Antibody mutations against a fatty acid kinase subunit A-like middle domain

The target, a fatty acid kinase subunit A-like middle domain-containing protein from the Terrabacteria group: MLEFKYDTQLLIEGENLDEDAINDYFTNNFKGDCLLAVGDEELIKIHFHTNEPWEVMEYCSSLGEIYDIVIEDMDRQARGLHG

The starting antibody Fv: VH: QVQLQQSGPEVVKPGASVKMSCKASGYTFTNYHMHWVRQKPGQGLDWIGYINPRNGKTDYDEKFKGKATLTSDTSTSTAYMELSSLRSEDTAVYYCARSHKWNELIFDFGYWGQGTLVTVSS VL: DIVMTQSPDSLAVSLGERVTMNCKSSQSVYWEFLEENLLAWYQQKPGQSPKLLIYWASTRASGVPDRFSGSGSGTDFTLTISSVQAEDVAVYYCQQSYSGVTFGGGTKLEIK

Predicted structure:
């Protein structure tokens, strides 16, 4: 059993996006690991392992348009199933 | 600015343990992993592992599992590495290092300590 | 483990010469999500800690002179110094972080 089973990836397209503020918000408000939030003021790429990807999507959608959303269950993949 | 200040050199005998420190300043200690890298005399660089100071989680390269133990103290912004059961081949400079950007996955080490020389003499 | 192989082991050049050195990984270090190769170059001058020169194969780190450039993708990478200066005497290491972290064996640069 993985501690955080959902590999959560998405893009945020917006204006005045703040990479450091987004990293700070994830760190302080979400349980997970393998955080990557990188980009510029108009586009941020998100990678995060968490058990509550719906909370991540809700926050990210408040910042801009979210798209290319991929959520995969890594526990199922480790068992040879589709995640 | 970002500084990583390491503890001074150590001379120890085979079979002993050593614990070295890396004191961080100039950034929020809990926001970045602290990595450790070994360099044997006249040789290249070997990644040892990291600690996440926020939650104490560690990851080690396989060849250092059981050899290295990483800890940290957030109240002093200090990371520690303990090396156990030392042998002459463990003689090396040991660096602490931090990524150049805030992230947990990209290990491009923009900041390095000055290194701690550990000499294991028989 | 991804093995990183650097060549040559050493070279000596005159001031102002163009220098290239190579790094090859045993498997691709390209991360499709980021659309970047997770390949970095470091400079280590005698008696000093390593210094990050290039990350993501071709992006120069802050404060690194324009004479340093990186190129390549997948498994084959090159560090180029367009006009070697006296202060460039160092060992140069490549490093992947796609799967774990491994460094190349280094290329030592000397001035004739």
């Amino acid at each position: 059993m993985l501690e955080f089973k959902y590999d959560t990836q998405l893009l945020i397209e917006g204006e005045n996006l703040d990479e450091d503020a987004i990293n700070d918000y994830f760190t302080n408000n979400f349980k997970g690991d393998c955080l990557l939030a990188v980009g510029d003021e108009e586009l941020i790429k998100i990678h995060f392992h968490t058990n509550e990807p719906w909370e991540v999507m809700e926050y990210c959608s408040s910042l801009g348009e979210i798209y290319d959303i991929v959520i995969e269950d890594m526990d199922r993949q480790a068992r040879g199933l589709h995640g | 600015q970002v500084q990583l200040q390491q503890s001074g050199p150590e001379v120890v005998k085979p079979g002993a343990s050593v614990k070295m420190s890396c004191k961080a300043s100039g950034y929020t200690f809990t926001n970045y992993h602290m990595h450790w890298v070994r360099q044997k005399p006249g040789q290249g660089l070997d990644w040892i592992g990291y600690i996440n100071p926020r939650n104490g989680k560690t990851d080690y390269d396989e060849k250092f599992k059981g050899k290295a133990t990483l800890t940290s103290d957030t109240s002093t912004s200090t990371a520690y590495m303990e090396l156990s059961s030392l042998r002459s081949e463990d003689t090396a400079v040991y660096y602490c290092a931090r990524s150049h950007k805030w992230n947990e996955l990209i290990f491009d080490f923009g900041y390095w300590g000055q290194g701690t020389l550990v000499t294991v003499s028989s | 483990d991804i093995v990183m192989t650097q060549s040559p082991d050493s070279l000596a050049v005159s001031l102002g010469e163009r220098v290239t050195m190579n790094c090859k990984s045993s498997q691709s270090v390209y991360w499709e999500f980021l659309e970047e190769n997770l390949l970095a170059w470091y400079q280590q001058k005698p008696g000093q800690s390593p210094k990050l020169l290039i990350y993501w194969a071709s992006t120069r780190a802050s404060g690194v002179p324009d004479r340093f450039s990186g190129s390549g993708s997948g498994t084959d990478f090159t560090l180029t110094i367009s006009s070697v200066q006296a202060e460039d005497v160092a060992v140069y290491y490549c490093q992947q972080s796609y799967s774990g972290v491994t460094f190349g064996g280094g290329t030592k640069l000397e001035i004739k």

The target site spans strand residues, including Q9, L36, V38 and K45 to H47, the C34 and L35 loop, and a helical stretch from E19 to T27. Numbering is sequential along each chain. All structures and effects here are computed predictions, and no binding has been measured. Each round mutates the reference, the best design so far.

1. Problem: Heavy-chain L105 rests on target C34 and L36, and light-chain F33 on target Q9, L36 and K45 to H47. True or false: with L105D and F33L, predicted binding is weaker than the reference's. Solution: True, far weaker, so neither mutation is kept. No reliable pose emerges. A charge against nonpolar surface and the loss of a broad ring are both plausible causes.

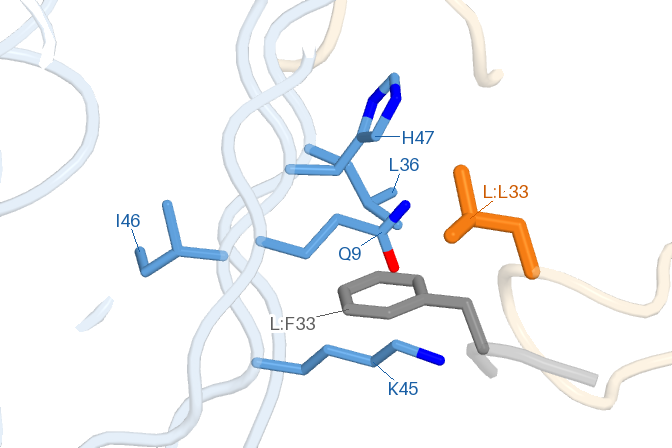
Light-chain F33L near target Q9, L36 and H47, with the old side chain gray, the new one orange and target residues blue. Throughout, dashed lines are the polar contacts of just the one model drawn; the text goes by what most predictions agree on, which may be fewer bonds.

2. Problem: Heavy-chain N31 grazes target T27, while light-chain L34 touches target V38 and makes a backbone hydrogen bond to K45. Are N31L and L34Q a good or bad idea for binding? Solution: Bad; predicted binding drops sharply, and the reference stands. The antibody cannot be placed with confidence. Glutamine may suit the nonpolar V38 poorly, but N31L could also contribute.

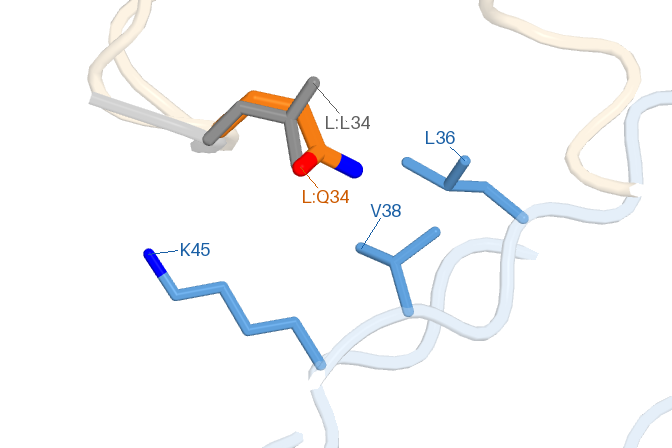
Light-chain L34Q, overlaid on the earlier design's pose, with target L36, V38 and K45.

3. Problem: Light-chain E35 only brushes target K45, which the ring of light-chain F33 also touches. Do F33W and E35Y improve binding over the reference? Solution: No, predicted binding declines steeply, and both are discarded. The pose is uncertain, perhaps because two bulkier aromatics crowd the target's strands.

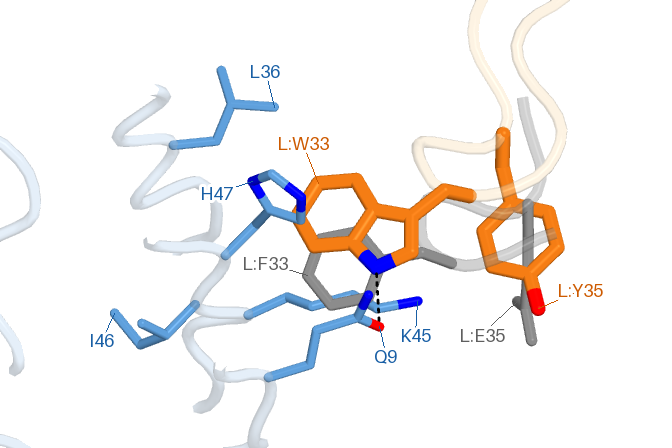
Light-chain F33W and E35Y with target Q9, L36, K45 and H47.

4. Problem: Heavy-chain K57 forms a salt bridge with target E3, and light-chain F33 lies across the strands. Is binding impaired by K57G with F33Y? Solution: Yes, severely in the prediction, so the reference stays. No dependable pose is found. Glycine cannot make the bridge, and tyrosine's hydroxyl may lack room; either could matter.

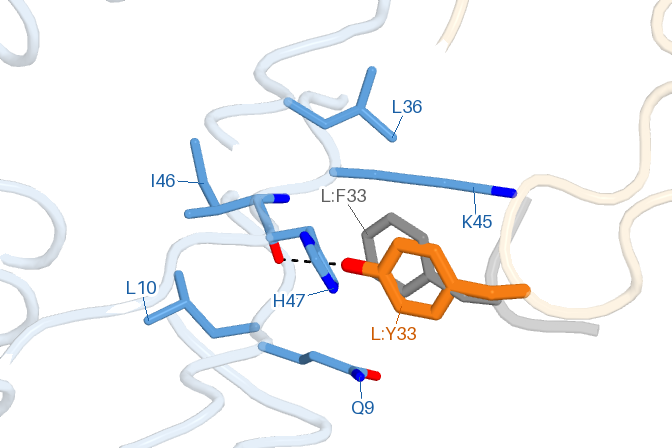
Light-chain F33Y with target Q9, L36, K45 and H47.

5. Problem: Heavy-chain E104 touches target C34 and hydrogen-bonds to the backbone of C34 and L35. Would E104D help or hurt the interaction? Solution: It is predicted to help, and becomes the reference. Aspartate keeps those contacts, settles against L35 and adds a backbone-to-backbone hydrogen bond with it. The shorter side chain probably lets the two loops approach more closely.

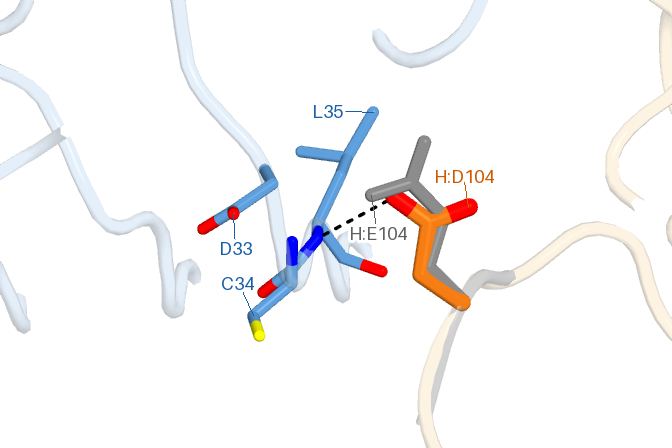
Heavy-chain E104D with target D33, C34 and L35.

6. Problem: Heavy-chain N31 now has no lasting target contact, and heavy-chain L105 sits against target C34 and H47. What do N31K and L105M do to affinity? Solution: They raise predicted affinity, and both enter the reference. K31 forms a salt bridge with target D24, while M105 keeps leucine's partners. A positive charge suits this acidic helix, although flexible methionine may also fit better.

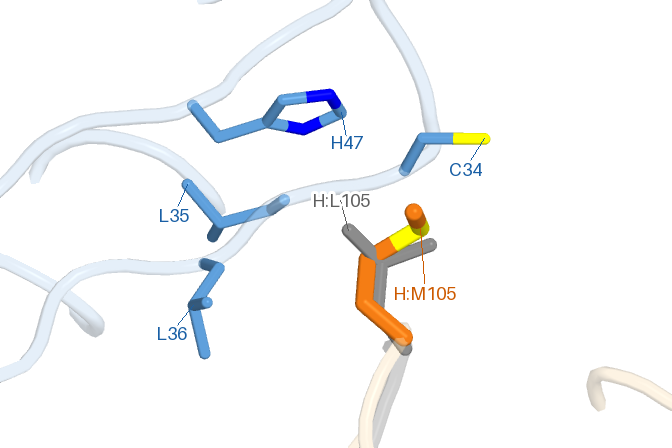
Heavy-chain L105M with target C34, L36 and H47.

7. Problem: Light-chain E35 now makes a salt bridge with target K45, and light-chain F33 still covers Q9, L36 and K45 to H47. True or false: with F33Q and E35Q, predicted binding is weaker than the reference's. Solution: True, much weaker, and the pair is dropped. The pose is unreliable. Neutral amides presumably replace neither the ring's surface nor the acid's charge.

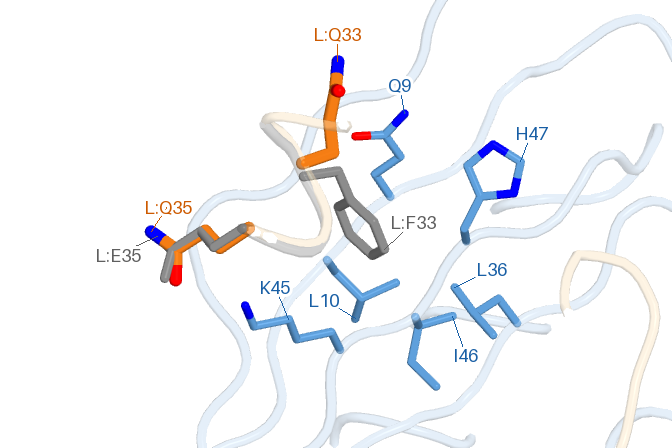
Light-chain F33Q and E35Q, overlaid on the earlier design's pose, with target Q9, L36, K45 and H47.

8. Problem: Heavy-chain W102 leans on target L36 and V38. Is W102I a good or bad idea? Solution: Bad; predicted binding falls, and tryptophan stays. Isoleucine touches target N23 instead. Heavy-chain N103 picks up L36 and heavy-chain D104 regains hydrogen bonds to L35, but these evidently fall short. Isoleucine probably gives up nonpolar contact without offering a polar interaction in return.

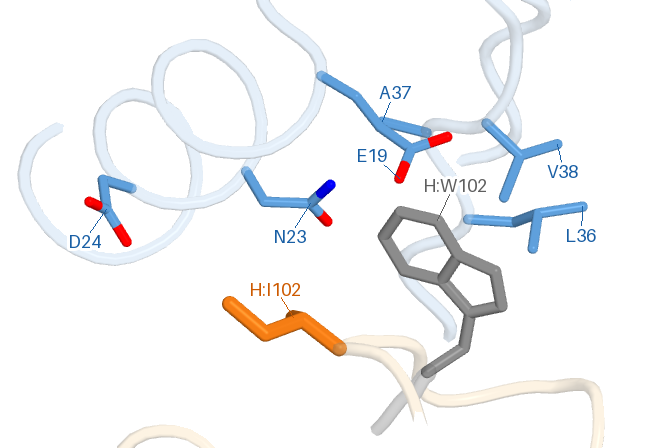
Heavy-chain W102I with target N23, L36 and V38.

9. Problem: Heavy-chain K101 forms a salt bridge with target E19. Does K101S improve binding over the reference? Solution: No, predicted binding declines, so serine is not kept. It makes no stable target contact, and heavy-chain W102 loses target L36 and V38, while heavy-chain N103 and D104 gain contacts as in round 8. Reaching E19 seems to take a long, positive side chain.

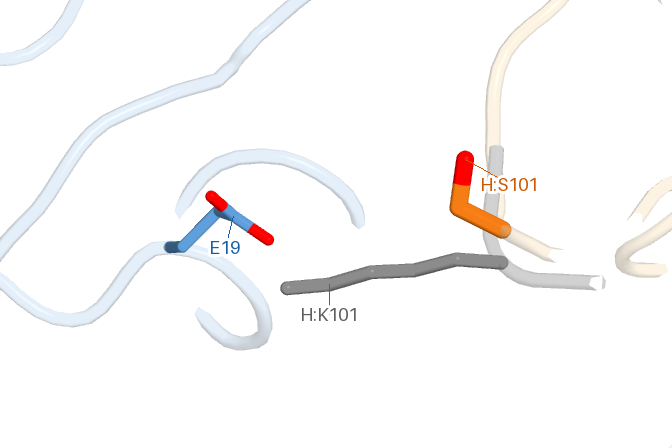
Heavy-chain K101S with target E19.

10. Problem: Heavy-chain D104 touches target C34 and hydrogen-bonds to its backbone, and light-chain F33 spans the strands around H47. Is binding impaired by D104L with F33I? Solution: Yes, greatly in the prediction, and the reference is unchanged. No convincing pose appears. Leucine's side chain cannot hydrogen-bond and isoleucine lacks a flat ring, so both are suspects.

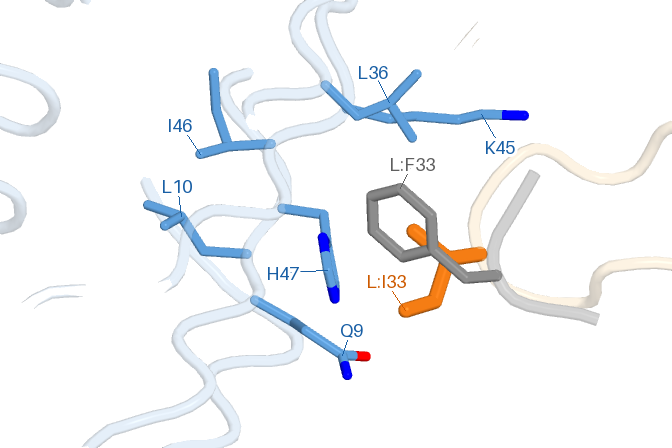
Light-chain F33I with target Q9, L36, K45 and H47.

11. Problem: Heavy-chain M105 contacts target C34 and H47; light-chain L34 touches target V38 and has a backbone hydrogen bond to K45. Would M105F with L34I help or hurt? Solution: They are predicted to hurt badly, and are set aside. F105 adds target L36, while I34 keeps the hydrogen bond but rests on K45 instead of V38. Heavy-chain W102 trades L36 and V38 for a hydrogen bond to target N23. These shifts do not clearly explain so large a drop.

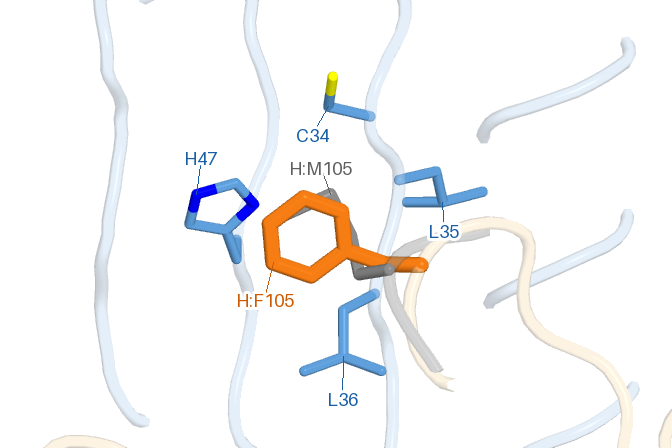
Heavy-chain M105F with target C34, L36 and H47.

12. Problem: Heavy-chain K101 pairs with target E19, and heavy-chain W102 lies on target L36 and V38. What do K101R and W102R do to affinity? Solution: They raise predicted affinity, giving a new reference. R101 keeps the E19 bridge and reaches V38. R102 forms salt bridges with target D20 and D24, hydrogen-bonds to the D20 backbone and touches N23. Heavy-chain K31 also gains D20, and heavy-chain N103 takes over L36. Together, the arginines appear to match the acidic helix while the nonpolar patch stays covered.

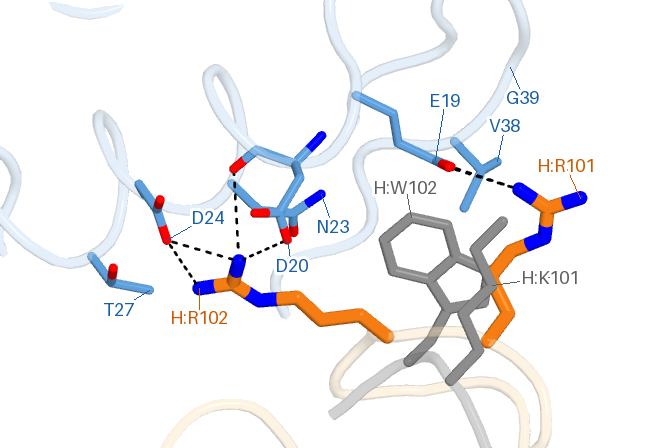
Heavy-chain K101R and W102R with target E19, D20, N23, D24 and V38.

13. Problem: Heavy-chain R54 rests on target T27, and light-chain F33 on target Q9 and K45 to H47. True or false: with R54S and F33K, predicted binding is weaker than the reference's. Solution: True, by a wide margin, so neither is adopted. S54 loses touch with the target. K33 keeps Q9 and forms salt bridges with target D7 and E72, but leaves K45 to H47. The new bridges apparently cannot offset the combined loss of packing.

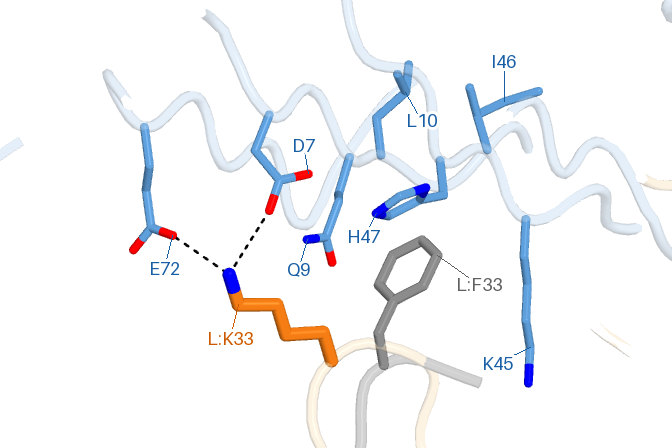
Light-chain F33K with target D7, Q9, H47 and E72.

14. Problem: Heavy-chain D104 nestles against target C34 and L35 and hydrogen-bonds to the backbone of each. Is D104T a good or bad idea? Solution: Bad; predicted binding falls far, and aspartate stays. Threonine keeps hydrogen bonds to L35 but loses C34 and the close packing, and heavy-chain R101 slips off target V38. A hydroxyl seems a poor substitute for a carboxylate, which can accept hydrogen bonds from neighboring backbone NH groups.

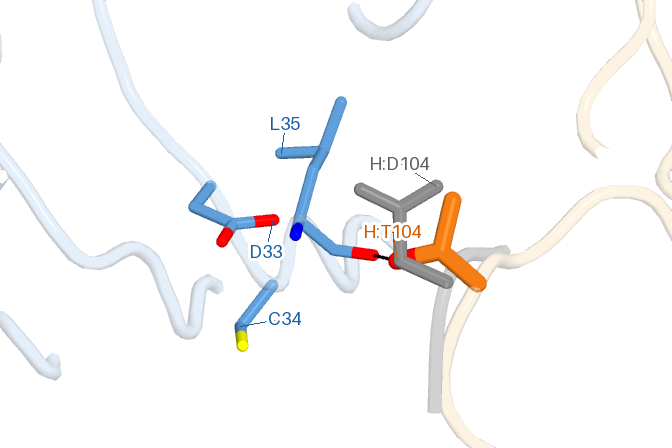
Heavy-chain D104T with target D33, C34 and L35.

15. Problem: Heavy-chain R102 engages target D20, N23 and D24, while light-chain E35 pairs with target K45. Do R102G and E35L improve binding over the reference? Solution: No, predicted binding declines sharply, and the reference holds. No trustworthy pose remains, plausibly because both chains lose salt bridges at once.

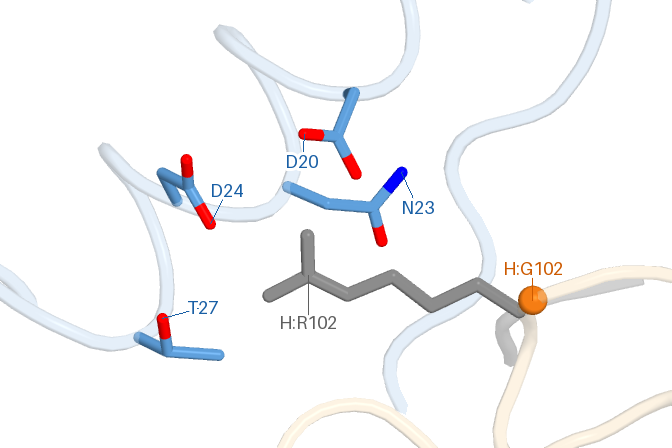
Heavy-chain R102G, overlaid on the earlier design's pose, with target D20, N23, D24 and T27.

The best design comes from round 12 and carries heavy-chain N31K, K101R, W102R, E104D and L105M, with the light chain unchanged. Its modelled interface is confident, and it is predicted to bind far better than the start.

The final sequence: VH: QVQLQQSGPEVVKPGASVKMSCKASGYTFTKYHMHWVRQKPGQGLDWIGYINPRNGKTDYDEKFKGKATLTSDTSTSTAYMELSSLRSEDTAVYYCARSHRRNDMIFDFGYWGQGTLVTVSS VL: DIVMTQSPDSLAVSLGERVTMNCKSSQSVYWEFLEENLLAWYQQKPGQSPKLLIYWASTRASGVPDRFSGSGSGTDFTLTISSVQAEDVAVYYCQQSYSGVTFGGGTKLEIK

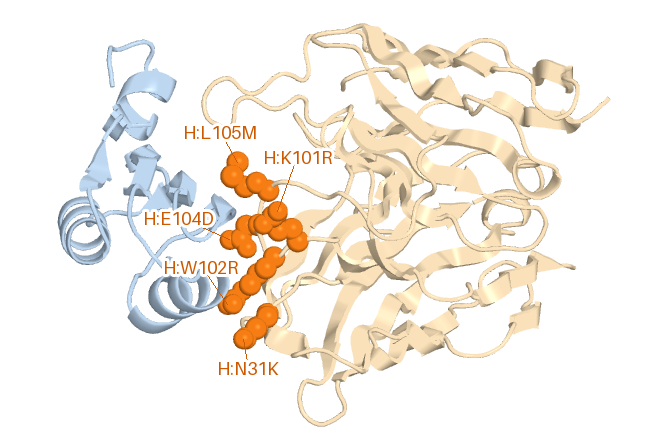
The final complex, with the target pale blue, the binder pale orange and side chains that differ from the start as orange spheres.

What does this target want? The predictions favor long, positive side chains at heavy-chain 31, 101 and 102, facing target E19, D20 and D24. At heavy-chain 104 they favor aspartate over glutamate or threonine for gripping the target's C34 and L35 backbone. Heavy-chain M105 and I106 and light-chain W31 supply nonpolar cover around target C34, L36 and H47, while light-chain L34 and E35 hold target K45 by a backbone hydrogen bond and a salt bridge.

The predictions also favor keeping light-chain F33: every variant replacing it fares far worse, though each carries a second mutation that may share the blame. They disfavor removing charges that pair with the target, and giving up broad packing for new salt bridges without covering the vacated surface.